# Designing a minibinder for an Enterococcus DUF3850 domain

How does a small helical protein cover a surface where oily and aromatic side chains lie among charged ones? It must bury the former while leaving the latter with partners or water. That is the problem posed by our target, a DUF3850 domain-containing protein from Enterococcus.

Target sequence: MTHELKILPVYFEAVVNERKQFEIRKNDRDFQVGDQLILKEWNKDGFTGKSCQSEITYITDYLQKNGYVVLSIRVGELENEKL

Starting binder, 94 residues: DKLVKKAAKEVVKLAKKLEKNGNVGVDGMKKIIKLIHDAMKKMSKKQKKAFVKALKKSEKDHPAFGQDIVFVAMQWEDDDEELEAFEKEYGYNQ

The predicted pose of the binder on its target:
């Protein structure tokens, strides 16, 4: 299953460069291991047009409030980047 | 509050160490989560709010973890309205 999520530019860059290998979210999407995440760069002015595909490889709710999860992600291909 | 400031400093130090060592995945975040949880169990509601504010001031010091540290702390701050506003503002609920 594929989920589209908003991500701020500073964290988008970190994820794309593998300097951040997780996401923490409210679990309102029924995330499953093996699902695809499309991380869409976004700020107060809206979507920037950049996105990144990733895959959920592990899920935990370790010491989280009920309804929140930590997702291990593996970055795939960069999307919508043109020269 | 010296207790709150010390706890926040310890969280930031751990986050910087994990980044320096390349432990920037779930395993690293779990260590931070546990430290935050154990510290906040000892805090009053007012101390929890001060702790969250201290963590917000340090977000840029650990870009891999950034606002996620604040988000974890806010789950235990006992202020659901503030948590929901933060989630909406920064995209944690979408």
């Amino acid at each position: 299953m594929t989920h589209e999520l908003k991500i701020l530019p500073v964290y988008f860059e970190a994820v794309v460069n593998e300097r951040k290998q997780f996401e923490i979210r409210k679990n309102d999407r029924d995330f499953q291991v093996g699902d695809q995440l499309i991380l869409k760069e976004w700020n107060k002015d809206g979507f920037t047009g950049k996105s990144c595909q990733s895959e959920i490889t592990y899920i935990t709710d370790y010491l989280q409030k009920n309804g929140y999860v930590v997702l291990s992600i593996r970055v795939g291909e960069l999307e919508n980047e043109k020269l | 509050d010296k207790l709150v400031k010390k706890a926040a400093k310890e969280v930031v130090k751990l986050a910087k160490k994990l980044e320096k060592n390349g432990n920037v995945g779930v395993d690293g975040m779990k260590k931070i989560i546990k430290l935050i949880h154990d510290a906040m169990k000892k805090m009053s509601k007012k101390q929890k709010k001060a702790f969250v504010k201290a963590l917000k001031k340090s977000e840029k010091d650990h870009p891999a973890f950034g606002q996620d540290i604040v988000f974890v702390a806010m789950q235990w701050e006992d202020d659901d309205e503030e948590l929901e506003a933060f989630e909406k503002e920064y995209g944690y609920n979408q």

Nothing here is measured: structures and binding effects alike are computational predictions. Each variant adds mutations to the template, the best binder so far.

## The binder's central helices and adjoining loop

Problem: What does V24T+F71Y do, adding hydroxyls to a loop and helix 4?

Solution: The variant ranks better and becomes the template. Binder Val24 packs against target Arg19 and Gln21; threonine keeps the backbone pairing with Gln21 and adds hydrogen bonds to Gln21 and the Arg19 backbone. Binder Tyr71, like phenylalanine, rests on target Ile24 and Tyr68. The new polar contacts plausibly outweigh the bonds lost to target Lys26, though neither mutation is tested alone.

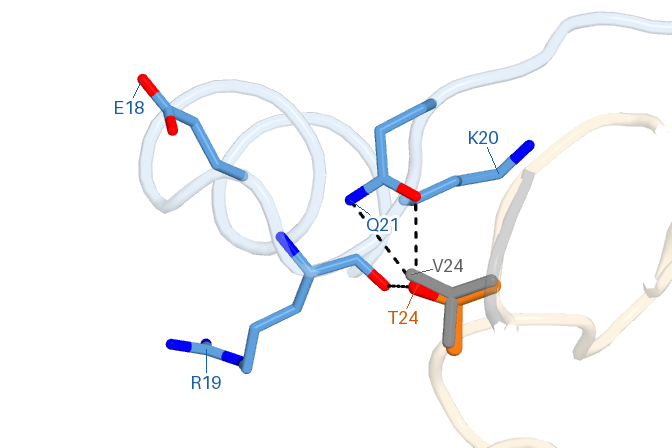
V24T beside target Arg19 and Gln21, with the old side chain gray, the new one orange and target residues blue. The close-ups each come from a single predicted structure, whose polar contacts are dashed; a bond that most other predictions lack is treated as absent in the text.

Problem: How does I33V+Q75D, shortening side chains in helices 2 and 4, compare?

Solution: Predicted binding is far weaker. Binder Ile33 spans target Tyr62 and Leu63, whereas valine reaches only Leu63. Binder Asp75 stays against target Lys65 and Tyr68 but loses glutamine's hydrogen bond to Gln64. Reach may matter at either position.

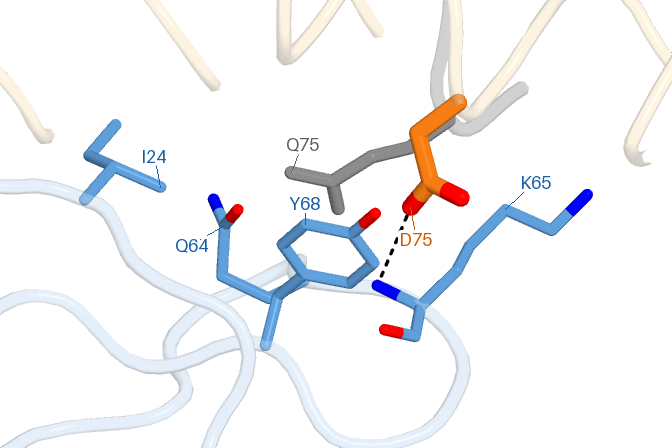
Q75D with target Gln64, Lys65 and Tyr68.

Problem: What follows from D68Q+Y71M+Q75W, all in helix 4?

Solution: The calculation strongly disfavors it. Binder Gln68 replaces a salt bridge to target Lys20 with neutral hydrogen bonds, and Met71 leaves target Tyr68. Binder Trp75 packs broadly but surrenders the hydrogen bonds to target Gln64 and the Lys65 backbone. Added bulk apparently cannot repay these losses.

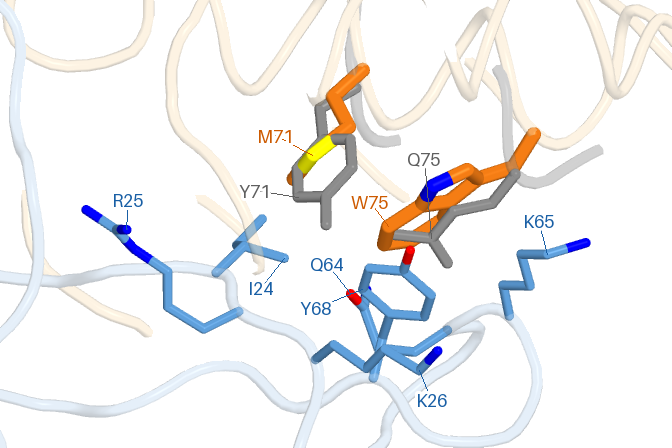
Q75W and Y71M with target Ile24, Gln64, Lys65 and Tyr68.

Problem: Where does V26I+Y71D, in helices 2 and 4, rank?

Solution: It ranks far lower. Binder Ile26 keeps valine's seat on target Tyr58, Val70 and Ser72 and adds Thr60, although binder Lys30 loses its hold on Tyr58 and Thr60. Binder Asp71 hardly reaches target Ile24 and Tyr68; a short acid is probably poor cover for that hydrophobic patch.

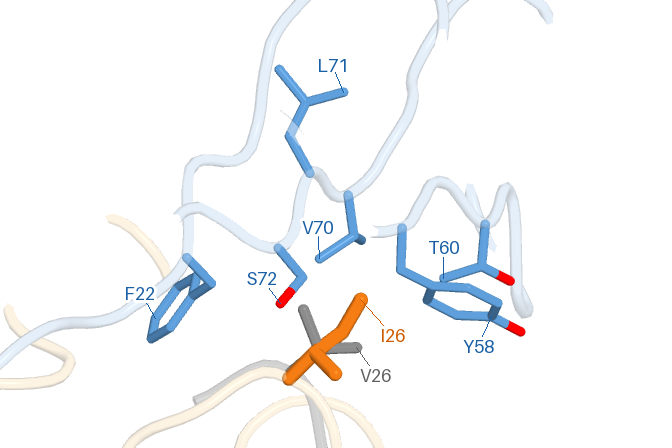
V26I with target Tyr58, Thr60, Val70 and Ser72.

## Helix 4 and the binder's tail

Problem: What about N23V+Q67S, in a loop and helix 4?

Solution: This pair is expected to help, and the template takes both. Binder position 23 has no steady contact before or after, and Ser67 preserves glutamine's packing and backbone hydrogen bond with target Tyr11. Binder Asn93 gains a hydrogen bond to target Lys6, but the local contacts leave the improvement unexplained.

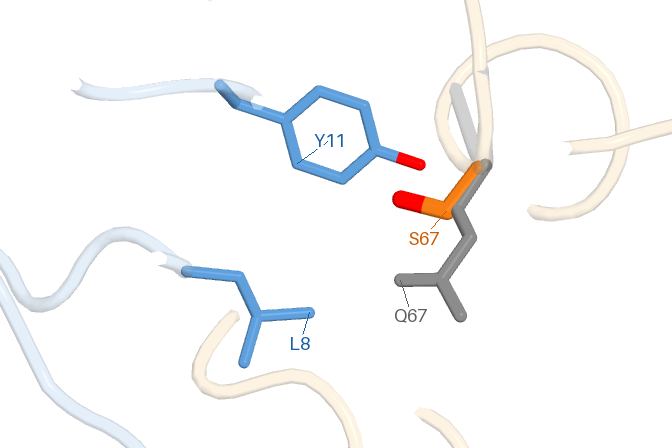
Q67S with target Leu8 and Tyr11.

Problem: What happens with I33V+Q94Y, in helix 2 and at the C-terminus?

Solution: The variant ranks worse. Binder Val33 now retains both target Tyr62 and Leu63, so losing Tyr62 is not inevitable with valine. Binder Tyr94 gains packing on target Leu5 and keeps a hydrogen bond to Asp28, but drops glutamine's bonds to Lys6 and Arg29, a possible cost.

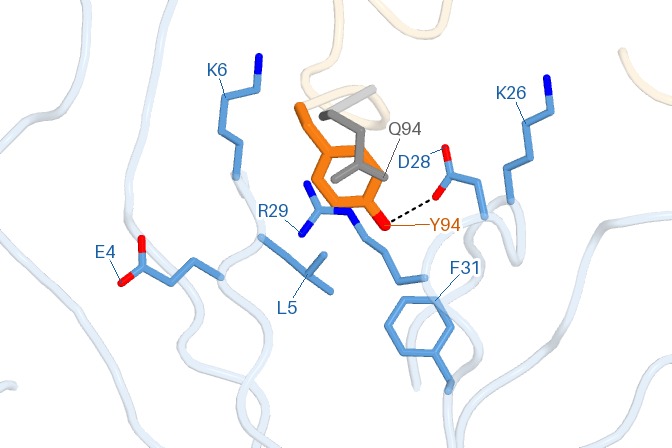
Q94Y with target Leu5, Lys6, Asp28 and Arg29.

Problem: How does S67D+W76F+G91F, in helix 4 and the tail, fare?

Solution: It ranks far worse, and the complex cannot be modelled reliably. In the template, binder Ser67 meets target Tyr11, Trp76 bonds to the Leu63 backbone, and Gly91 bonds through its backbone to Arg25. Phenylalanine lacks tryptophan's NH donor and glycine's flexibility, but any explanation is conjecture.

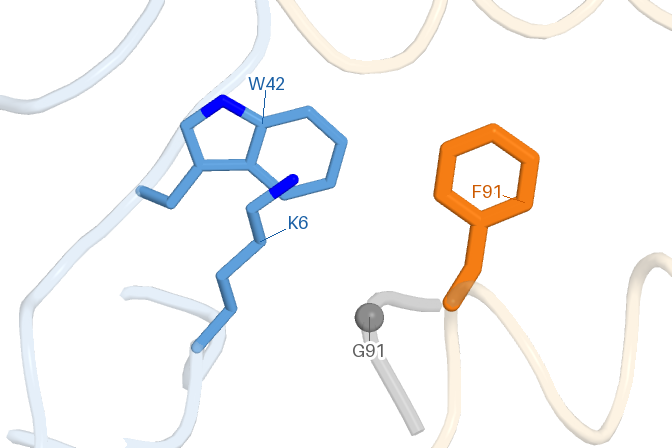
G91F with target Lys6 and Trp42.

Problem: What do the charges of K30E+Y71R do in helices 2 and 4?

Solution: They are expected to hurt. Binder Glu30 keeps target Tyr62 but loses lysine's contact with Thr60 and hydrogen bond to Tyr58. Binder Arg71 bonds to the target Ile24 backbone yet leaves Tyr68. Like methionine and aspartate, it may cover this patch less well than a ring.

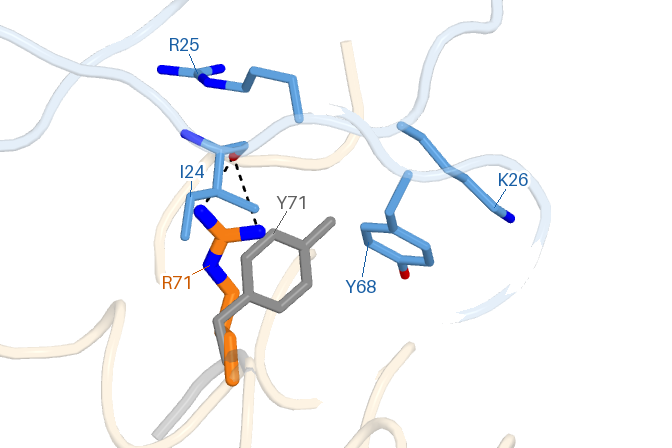
Y71R with target Ile24 and Tyr68.

Problem: What comes of G66E+Y92K, in helix 4 and the tail?

Solution: Predicted binding is much weaker. Both binder positions previously only graze the target. Glu66 now packs on target Tyr11, while Lys92 forms a salt bridge with target Glu23 but sits close to Arg25. Repulsion between those positive groups may offset the added contacts.

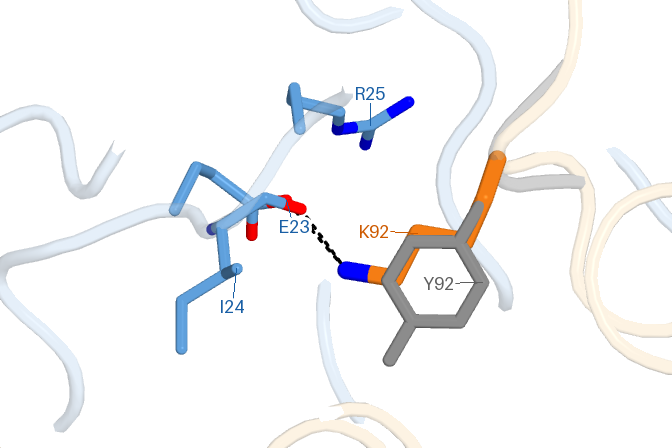
Y92K with target Glu23, Ile24 and Arg25.

## The binder's loops and helix 5

Problem: How does K34W+A64D+D80Q, in helix 2, a loop and helix 5, compare?

Solution: It is strongly disfavored by the calculation, with no trustworthy binding geometry. In the template, binder Lys34 lies on target Tyr62 and Leu63, the Ala64 backbone bonds to Lys20, and Asp80 pairs with Lys65. Glutamine cannot form that salt bridge and tryptophan might crowd its site, but the cause remains uncertain.

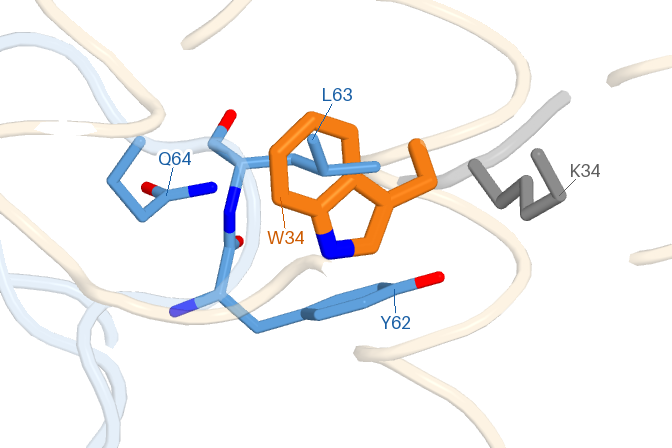
K34W, laid onto the template's pose, with target Tyr62, Leu63 and Gln64.

Problem: What is the effect of A64V+Y90H+N93W, in a loop, helix 5 and the tail?

Solution: The ranking is about the same, so the template stays. Binder Val64 trades a backbone bond to target Lys20 for packing on Arg19 and Lys20. Binder His90 keeps target Leu8, while Trp93 gives up the hydrogen bond to target Lys6. Gains and losses may cancel.

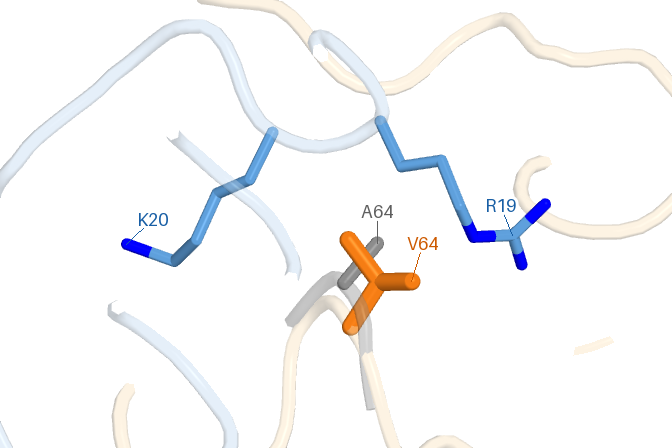
A64V with target Arg19 and Lys20.

Problem: Where does S67D+Q94M, in helix 4 and at the C-terminus, fall?

Solution: It ranks lower, although binder Asp67 adds a hydrogen bond to target Tyr11. Binder Met94 packs on target Glu4, Leu5, Lys6 and Phe47 but abandons Asp28. As with tyrosine, extra packing may be a poor substitute for glutamine's polar contacts.

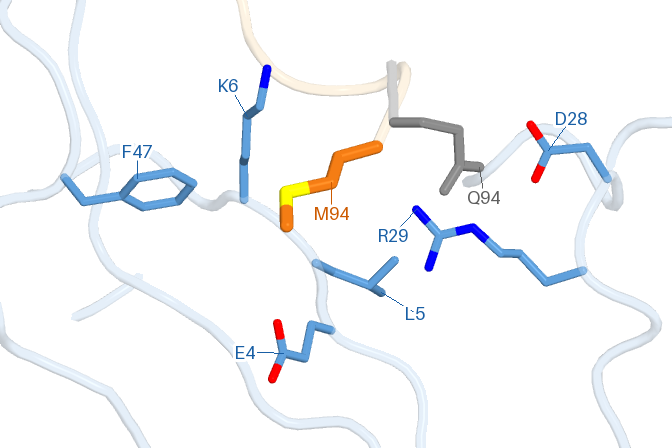
Q94M with target Leu5, Lys6, Asp28, Arg29 and Phe47.

Problem: What does E87M+Y92D do in helix 5 and the tail?

Solution: It is expected to hurt greatly. Binder Met87 loses glutamate's hydrogen bond to target Tyr68 and finds no steady replacement. Binder Asp92 only brushes target Lys6 and Arg25. With lysine also faring badly there, Tyr92 may serve a purpose its sparse contacts do not reveal.

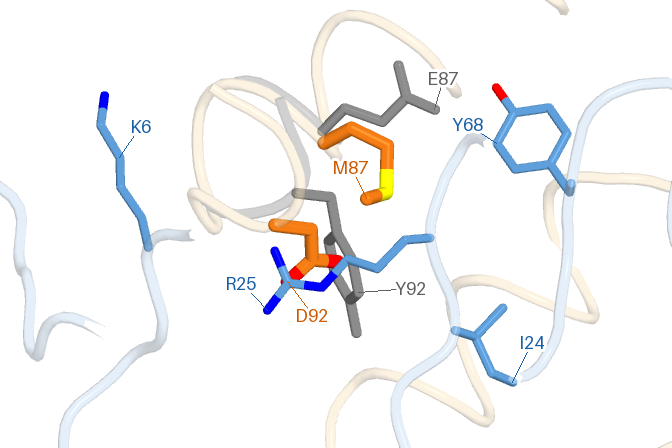
Y92D and E87M with target Lys6, Arg25 and Tyr68.

## Around helices 2 and 4

Problem: How do the larger side chains of K34R+G66L+V72F fare in these helices?

Solution: The variant ranks worse. Binder Arg34 keeps target Tyr62 and Leu63, Leu66 scarcely meets target Tyr11, and Phe72 gains packing on target Leu63 and Gln64. These contacts do not explain the decline, though hydrogen bonds also shift or vanish around binder Thr24 and Gly25.

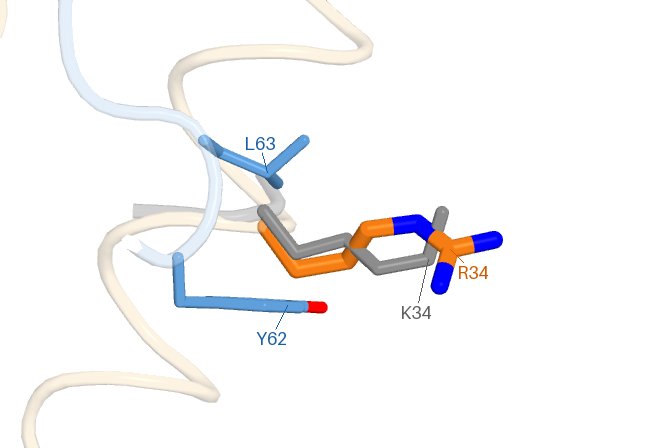
K34R with target Tyr62 and Leu63.

Problem: What follows from A64D+F65M+Y90K, in the loop before helix 4 and in helix 5?

Solution: Predicted binding is stronger, and all three enter the template. Binder Asp64 exchanges the backbone bond to target Lys20 for a salt bridge with Arg19 and packing on Ala14. Binder Met65 largely releases target Phe22, which binder Thr24 now contacts, and Lys90 keeps target Leu8. The salt bridge is a plausible contributor, but A64D also appears in a much poorer variant, so its companions matter.

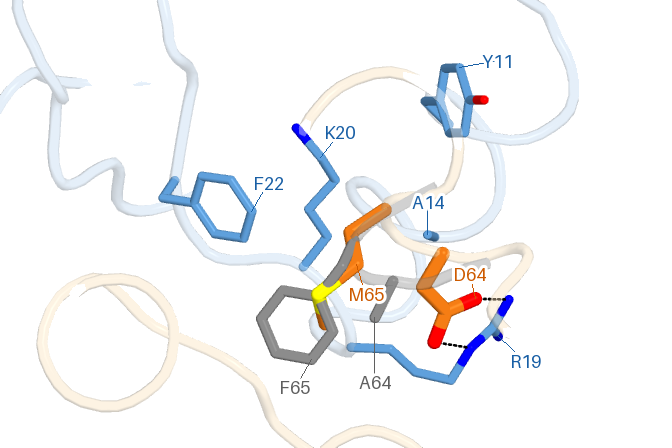
A64D and F65M with target Ala14, Arg19, Lys20 and Phe22.

Problem: What happens when D68R+D80S+E87L replaces acids in helices 4 and 5?

Solution: The ranking is far worse. Binder Arg68 pairs with target Glu23 but approaches positive Lys20, aspartate's former partner, and Arg25. Binder Ser80 loses the salt bridge to target Lys65, and Leu87 touches target Tyr68 without hydrogen bonding. This basic surface probably prefers the acids.

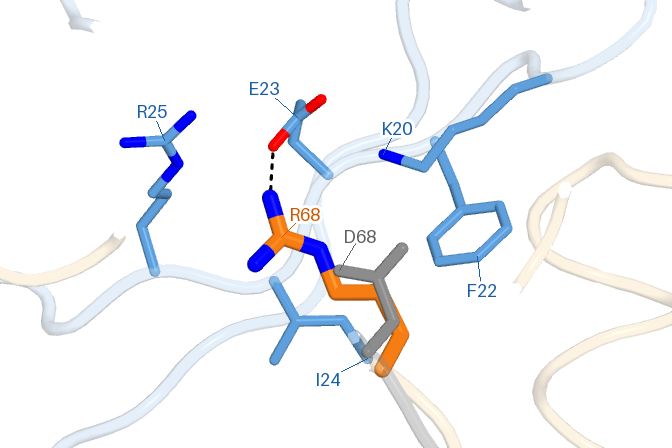
D68R with target Lys20, Glu23 and Arg25.

Problem: What about I33K+V72D, adding charges to helices 2 and 4?

Solution: This variant ranks far lower, and its placement on the target is uncertain. In the template, binder Ile33 covers target Tyr62 and Leu63, while Val72 grazes Ile24 and Gln64. Burying charges here could disturb the interface or the binder's own fold.

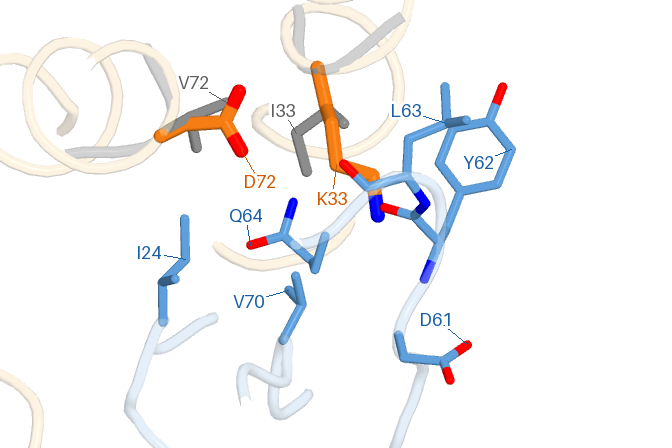
I33K and V72D with target Ile24, Tyr62, Leu63 and Gln64, laid onto the template's pose.

## The whole interface

The best design carries N23V+V24T+A64D+F65M+Q67S+F71Y+Y90K. It ranks far better than the start, and its interface is predicted with confidence.

Final binder: DKLVKKAAKEVVKLAKKLEKNGVTGVDGMKKIIKLIHDAMKKMSKKQKKAFVKALKKSEKDHPDMGSDIVYVAMQWEDDDEELEAFEKEKGYNQ

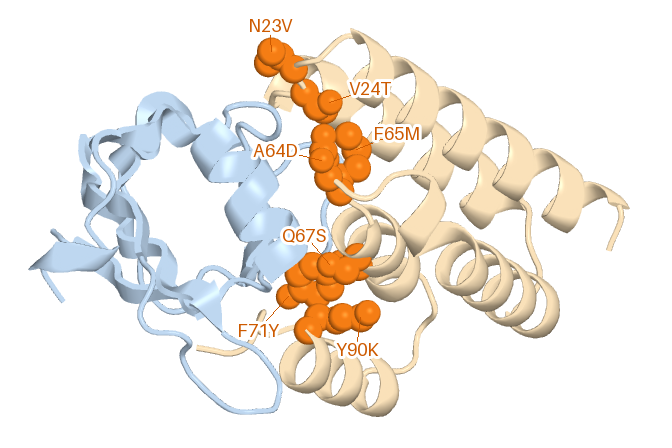
The final complex, with the target pale blue, the binder pale orange and side chains that differ from the start as orange spheres.

What does this target want? Because mutations come in groups, preferences at single positions are inferences. The predictions favor hydrophobic cover in the middle: binder Val26 on target Tyr58 and Val70, Met29 on Phe22 and Ile24, Ile33 on Tyr62 and Leu63, and an aromatic residue at binder position 71 over target Ile24 and Tyr68.

Around that center, they favor binder acids at 64, 68 and 80, facing target Arg19, Lys20 and Lys65. They also favor well-placed hydrogen bonds: binder Thr24 along the target backbone, Lys30 to Tyr58, Ser67 to Tyr11, Gln75 to Gln64, Trp76 to the Leu63 backbone, Glu87 to Tyr68, and Gln94 to Arg29.

The calculations advise against charging the hydrophobic positions, placing positive groups beside target Lys20 or Arg25, and trading polar partners for bulk. Extra contacts alone do not ensure stronger predicted binding.